# Side-chain chemistry at a minibinder interface with an SbtR-like protein

A site that mixes nonpolar and charged groups poses a chemical problem: a binder must cover the hydrocarbon without stripping water from charges it cannot pair. The site studied here, on the transcriptional regulator SbtR-like C-terminal domain-containing protein of Planotetraspora phitsanulokensis, ran from an arginine-rich loop through a nonpolar helical patch to a largely acidic stretch.

Target sequence: MDHGHAYRVPRRADLVLAVLQHDVDECFETARELAAAHPPMCALTLWLDRYCAFVLTKHGLAAALHSGEATFAGLGAQLLERLEPALDELVQAARAAGEMGDGASAMDLLRAVAHLCTPGPSHIDYTRRMITLLLAGLRQGSAAQRADPAAWATDETR

Starting minibinder, 85 residues: QSLFSLALEGYERYEELEATRPPSPEVLRLGFEFFELAFEQLDLMNRRIRVRRAGSGEAARRELREIRRRMRRVWERMKEVVRRL

Folding the sequences together gives this model.
Amino acid sequence: MDHGHAYRVPRRADLVLAVLQHDVDECFETARELAAAHPPMCALTLWLDRYCAFVLTKHGLAAALHSGEATFAGLGAQLLERLEPALDELVQAARAAGEMGDGASAMDLLRAVAHLCTPGPSHIDYTRRMITLLLAGLRQGSAAQRADPAAWATDETR
Amino acid sequence: QSLFSLALEGYERYEELEATRPPSPEVLRLGFEFFELAFEQLDLMNRRIRVRRAGSGEAARRELREIRRRMRRVWERMKEVVRRL
Repeated sequence: MDHGHAYRVPRRADLVLAVLQHDVDECFETARELAAAHPPMCALTLWLDRYCAFVLTKHGLAAALHSGEATFAGLGAQLLERLEPALDELVQAARAAGEMGDGASAMDLLRAVAHLCTPGPSHIDYTRRMITLLLAGLRQGSAAQRADPAAWATDETR
Repeated sequence: QSLFSLALEGYERYEELEATRPPSPEVLRLGFEFFELAFEQLDLMNRRIRVRRAGSGEAARRELREIRRRMRRVWERMKEVVRRL
């Protein structure tokens, strides 16, 4: 390999984006594998645990985003949009099997788990406990058990 | 254990050296070596996905073991380069 290539020293953004692209591909392959090997709600639960690990691995991404590089602008939203179809397939399978209610979309779950990861890797037990409680609430399998957004406005004064 | 976190660490150290003064030829060489290793690791990781996708037989398991062995060697070299940065 010739070492005189200045353009062969990758820019930080190029490497970060390539690694993130790979990690998205891993998430898709994992969803396919879990769906083939497990009942729908089990597959969804296992996938969210893997996604949580993925988010925690990227916990330092904030430092890269604060570097001022334009290539990282909106990266979090883009990652969620690219991951949403994989999770949505698992969500729809769980709903079709009667294992999960309508209370949260795939994008809701991606956002919620990402926020639960905010304390970082040293709080993984907390994050997993919260995911477990969230999924227990969704396992009721009935729209009648879904929280009614209008109930939050019963004292509509502010 | 994450390629993302090690790559970010190495890149941050390289950038700090670059920001304080023009990088020496040695710093440039280490940066080149580090990022070549990082892309080699990424290529191995992507090959691992392709092997897992193709099947689970004995040939696939043997290839996965070889890929993981090479990934460990690349990983150790990356950590050594970061230590020198």

All structures and outcomes below were computed, and none was measured in a laboratory. The binder met the target with its first and second helices. Each variant was made from, and compared with, the best design so far, called the baseline.

## Beside the target's loop

The predicted affinity of the variant with tryptophan in place of Glu36 came out behind the baseline. The glutamate, on the binder's second helix, had made no lasting contact with the target, and with tryptophan the binder could not be placed reliably. The contacts did not explain the loss.

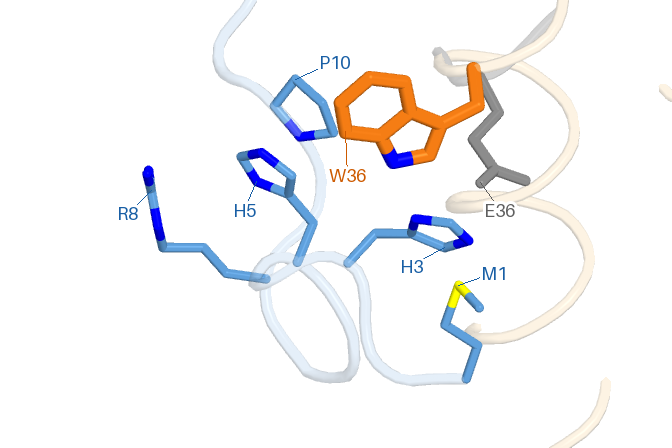
Tryptophan in place of Glu36 near target His5, Arg8 and Pro10, with the old side chain gray, the new one orange and target residues blue. Here and below, any dashes link polar atoms that lie close in one sampled model; a bond that most other predictions lack is treated as absent in the text.

Tryptophan in place of Tyr11 probably impaired binding, according to the prediction. This first-helix tyrosine had rested against target Arg11 and Arg12, whereas the variant had no dependable bound arrangement. The larger indole may have fitted poorly where the target's loop joined its helix.

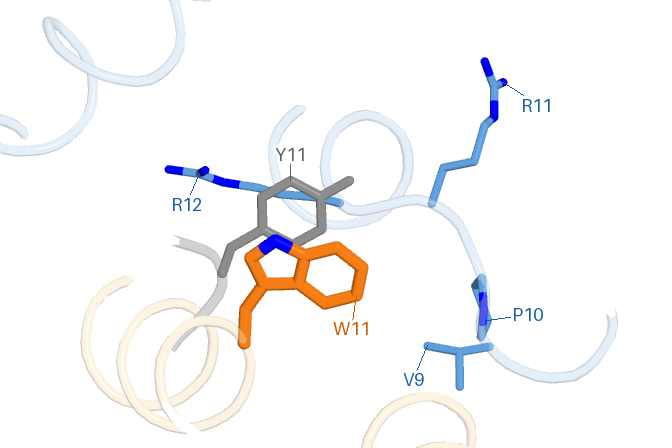
Tryptophan in place of Tyr11, with target Val9, Pro10, Arg11 and Arg12.

## Along the target's helix

With methionine in place of Ile49, the computed affinity fell. From the second helix, the isoleucine had touched target His22, Asp25 and Glu26. The variant's position on the target was uncertain, so no new contacts were available to explain the result.

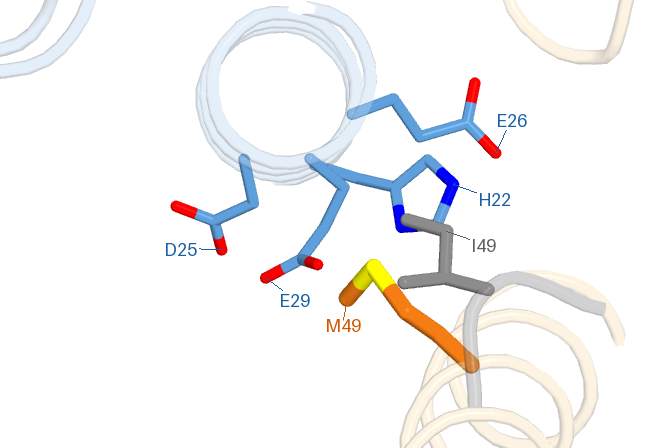
Methionine in place of Ile49, with target His22, Asp25, Glu26 and Glu29.

Introducing arginine in place of Leu3 was predicted to lower binding. The leucine, early in the first helix, had lain against target Val19, and with arginine no well-defined complex emerged. A charged guanidinium group was presumably a poor partner for the valine's methyl groups. The starting design remained the baseline.

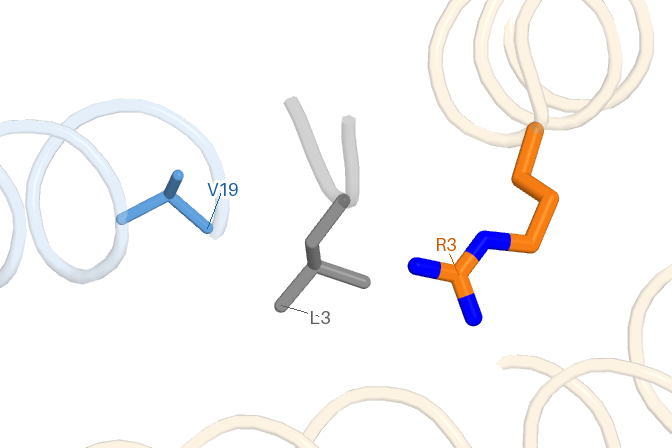
Arginine in place of Leu3 beside target Val19, with the variant laid onto the earlier design's pose.

With tyrosine in place of both Phe39 and Asn46, the modelled affinity improved over the baseline. Both positions lay on the second helix. Phe39 had touched target Pro10 and Leu15, and Tyr39 kept only the leucine. Asn46 had leaned on and hydrogen-bonded to target His22; Tyr46 lay against target His22 and Asp25, with hydrogen bonds to the histidine's backbone and to the aspartate. Binder Ile49 meanwhile lost touch with that histidine. The longer reach at position 46 may have helped, but neither change was tested alone. Both were carried forward.

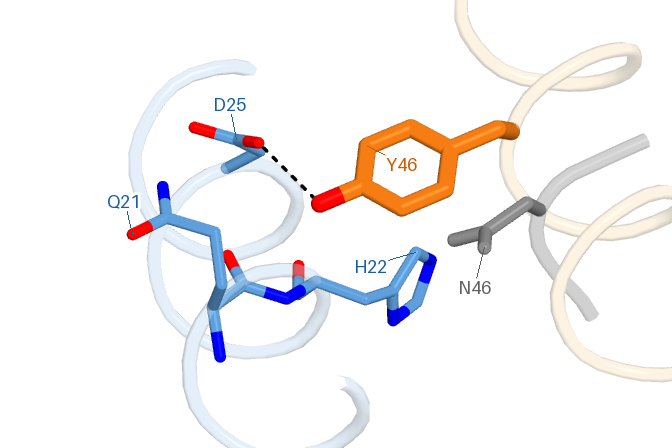
Tyrosine in place of Asn46, with target Gln21, His22 and Asp25.

## The charged flanks and the periphery

The variant with glutamate in place of Arg50 trailed the baseline in predicted affinity. Neither side chain at this second-helix position engaged the target steadily, although binder Phe35 lost a contact with target Val9. Added negative charge might have been unfavorable near the target's acidic stretch, but no direct contact showed this.

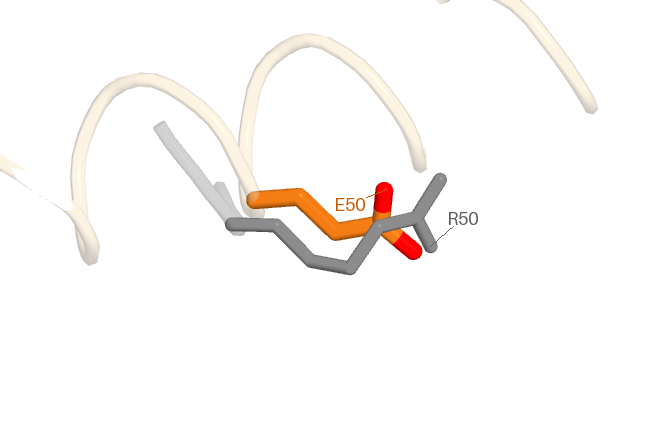
Glutamate in place of Arg50, with no target residue close enough to be drawn.

Lysine in place of Glu15, together with glutamine in place of Glu18, was expected to impair binding severely. On the first helix, Glu15 had formed a salt bridge with target Arg12, while Glu18 had no consistent partner. The variant could not be positioned with confidence. Turning an attraction to the arginine into a repulsion was a plausible cause, though the two changes were not separated.

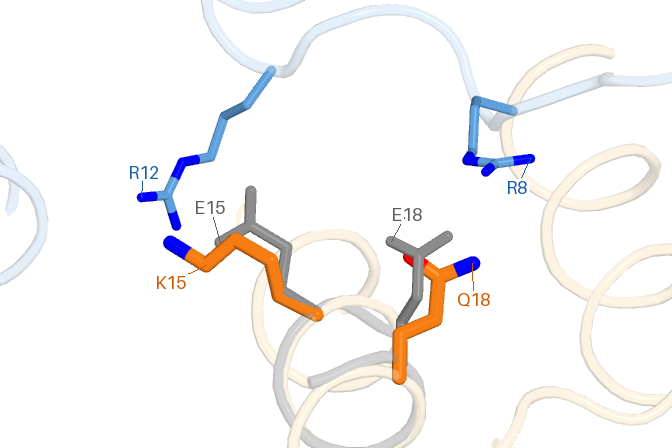
Lysine in place of Glu15 and glutamine in place of Glu18, with target Arg8 and Arg12 and the variant laid onto the earlier design's pose.

With methionine in place of Ile49, now on the baseline carrying Tyr39 and Tyr46, the computed affinity rose. Here the isoleucine had touched only target Asp25, whereas methionine also reached target His22 and Glu26. Binder Phe35 lost its contact with target Val9. The flexible, unbranched chain may have recovered packing that isoleucine no longer supplied beside Tyr46. The same change had been unfavorable in the starting design, so its value depended on its surroundings. It was kept.

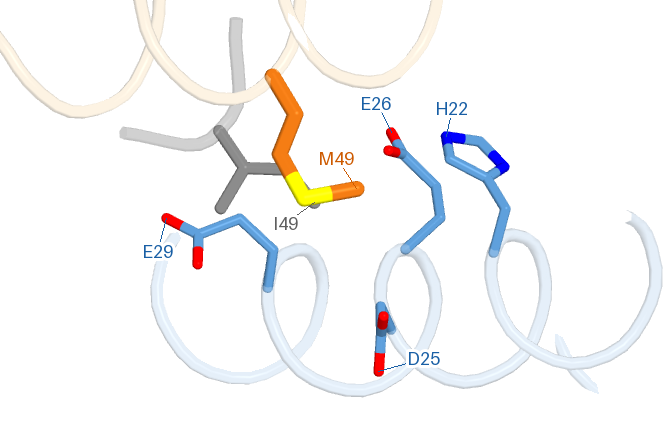
Methionine in place of Ile49, shown with target His22, Asp25, Glu26 and Glu29.

Introducing arginine in place of Thr20 left predicted binding about the same. Neither residue at this first-helix position held a contact with the target, which probably left the new charge in solvent. The threonine stayed.

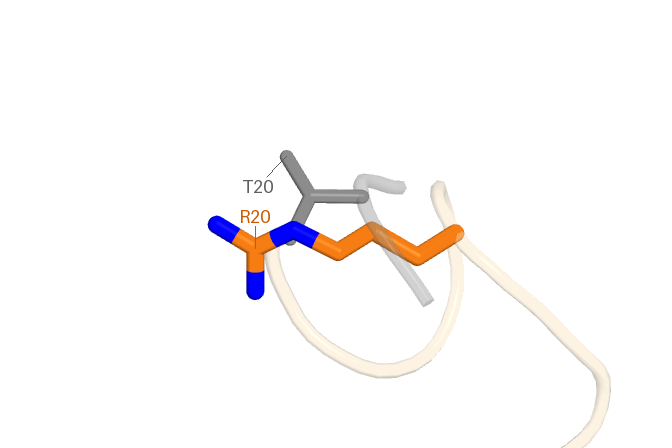
Arginine in place of Thr20, with no target residue near enough to be shown.

## The nonpolar patch and its borders

With methionine in place of Gly31 and alanine in place of Phe35, the modelled affinity surpassed the baseline. On the second helix, Gly31 had lacked a steady partner, while Met31 reached target Val9. Phe35 had lain against target Arg12 and Leu15, while Ala35 sat on target Pro10.

The first helix adjusted as well. Binder Tyr11 gained a hydrogen bond to the backbone of target Pro10 and a contact with target Arg11, and binder Leu8 met target Arg12. Binder Phe4 lost target Val19, and binder Glu18 lost a salt bridge to target Arg12 that had been present in this baseline. Redistributing bulk may have let the loop settle closer, though neither change could be credited alone. Both entered the baseline.

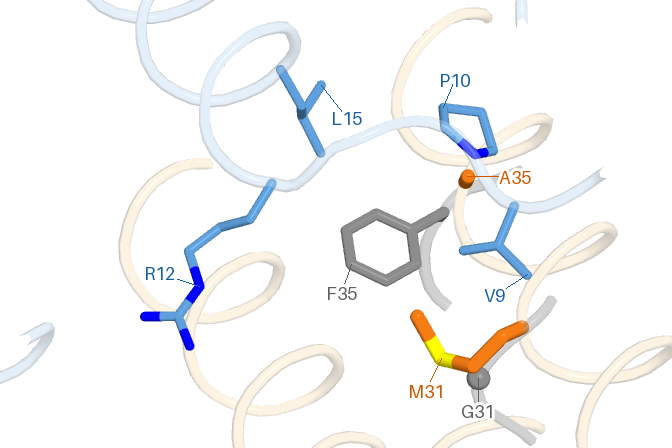
Alanine in place of Phe35 and methionine in place of Gly31, with target Val9, Pro10, Arg12 and Leu15.

The predicted affinity of the variant with arginine in place of Tyr46 came out even with the baseline. The tyrosine's hydrogen bonds to target His22 and Asp25 disappeared, and arginine only grazed target Ala18 and His22. Elsewhere, binder Arg48 gained a salt bridge with target Glu26 and binder Tyr11 reached target Leu15, while binder Leu8 left target Arg12. Either the gains offset the losses or the hydrogen bonds had contributed little. Tyr46 was retained.

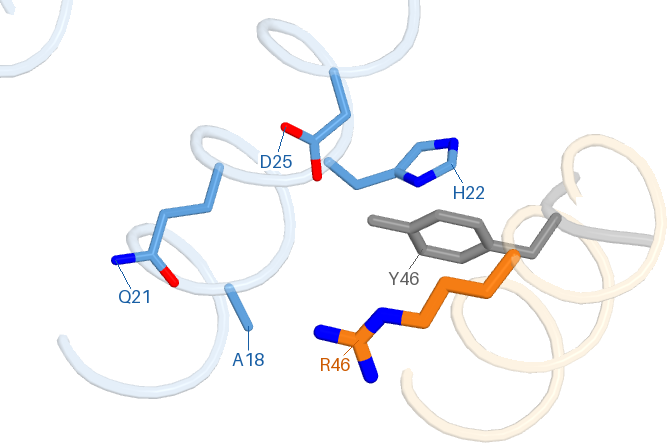
Arginine in place of Tyr46, with target Ala18, Gln21, His22 and Asp25.

Valine in place of Ala7 probably improved binding, as modelled. Both side chains met target Leu15 from the first helix. Binder Tyr11 now touched that leucine too, while binder Leu8 and Phe32 lost their contacts with target Arg12 and Arg8, respectively. Valine's extra methyl groups likely filled the space around the leucine more completely, and the change was carried forward.

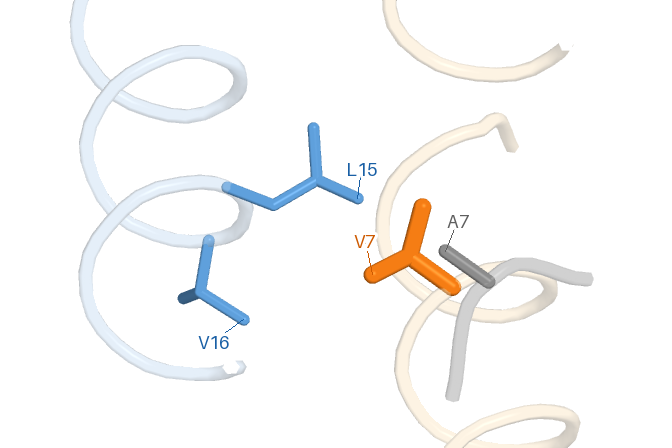
Valine in place of Ala7, with target Leu15 and Val16.

With alanine in place of Leu28, the computed affinity held steady. Both side chains merely brushed target Tyr7 and Val9 from the second helix, so shortening the leucine apparently removed little useful packing. The baseline was unchanged.

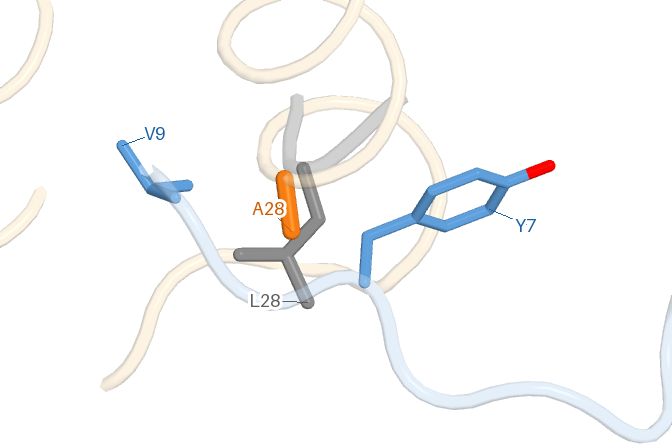
Alanine in place of Leu28, with target Tyr7 and Val9.

Introducing lysine in place of Tyr46 was predicted to leave binding intact. Lysine still lay against target His22, but lacked the tyrosine's hydrogen bonds and its contact with target Asp25. Together with the arginine variant, this suggested that those bonds were dispensable in these backgrounds. The tyrosine again stayed.

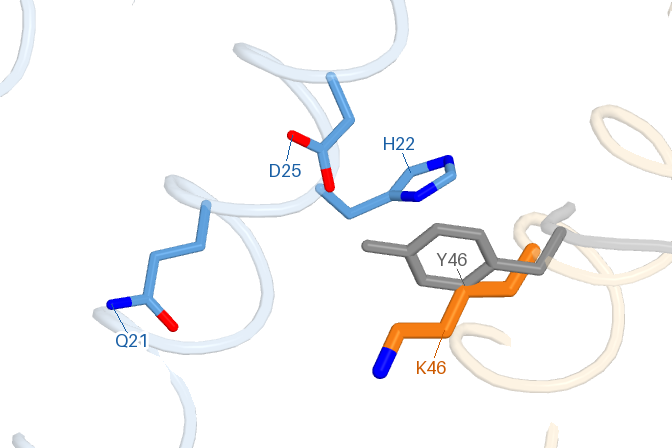
Lysine in place of Tyr46, with target Gln21, His22 and Asp25.

With glutamate in place of Leu3 and leucine in place of Arg52, the modelled affinity declined sharply. Glu3 scarcely reached target Val19, which Leu3 had covered. On the second helix, Arg52 had formed salt bridges with target Glu26 and Glu33, whereas Leu52 found no lasting partner. The binder also shifted: its Phe34 and Ala35 replaced Met31 against target Val9, and its Ala38 moved from target Leu15 to target Pro10, which Ala35 had left. Lost nonpolar packing and lost charge pairing could each have contributed, and neither change was kept.

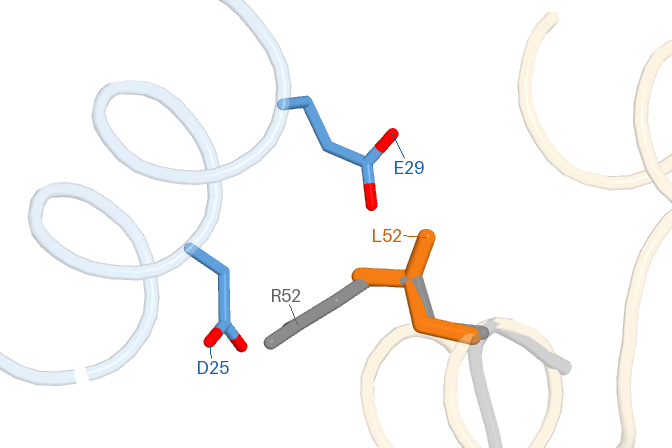
Leucine in place of Arg52, with target Asp25 and Glu29 and the old binder laid onto the new pose.

## The interface as a whole

The best design overall carried Val7, Met31, Ala35, Tyr39, Tyr46 and Met49. It was predicted to bind far better than the starting design, with a confidently modelled interface.

Final sequence: QSLFSLVLEGYERYEELEATRPPSPEVLRLMFEFAELAYEQLDLMYRRMRVRRAGSGEAARRELREIRRRMRRVWERMKEVVRRL

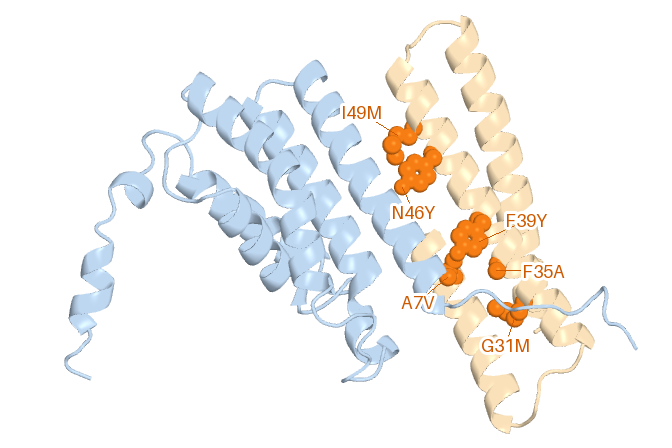
The whole final complex, with the target pale blue, the binder pale orange and the side chains that differ from the start as orange spheres.

The predictions favored a largely nonpolar center, with binder Leu3, Phe4, Val7, Ala38, Tyr39 and Leu42 covering the patch around target Leu15 and Val19, and valine preferred to alanine at position 7. At the target's loop they favored tyrosine at binder position 11 and the combination of a long Met31 with a small Ala35. Near target His22, binder position 46 accepted tyrosine, arginine or lysine, while methionine at 49 was preferred only after Tyr39 and Tyr46 were present.

On the flanks, the favored designs kept complementary charges, with binder Glu15 facing target Arg12 and binder Arg52 facing target Glu26 and Glu33, although neither was changed alone. The predictions argued against charge at binder position 3, tryptophan at 11 or 36, glutamate at 50, and the paired changes that removed those flanking salt bridges.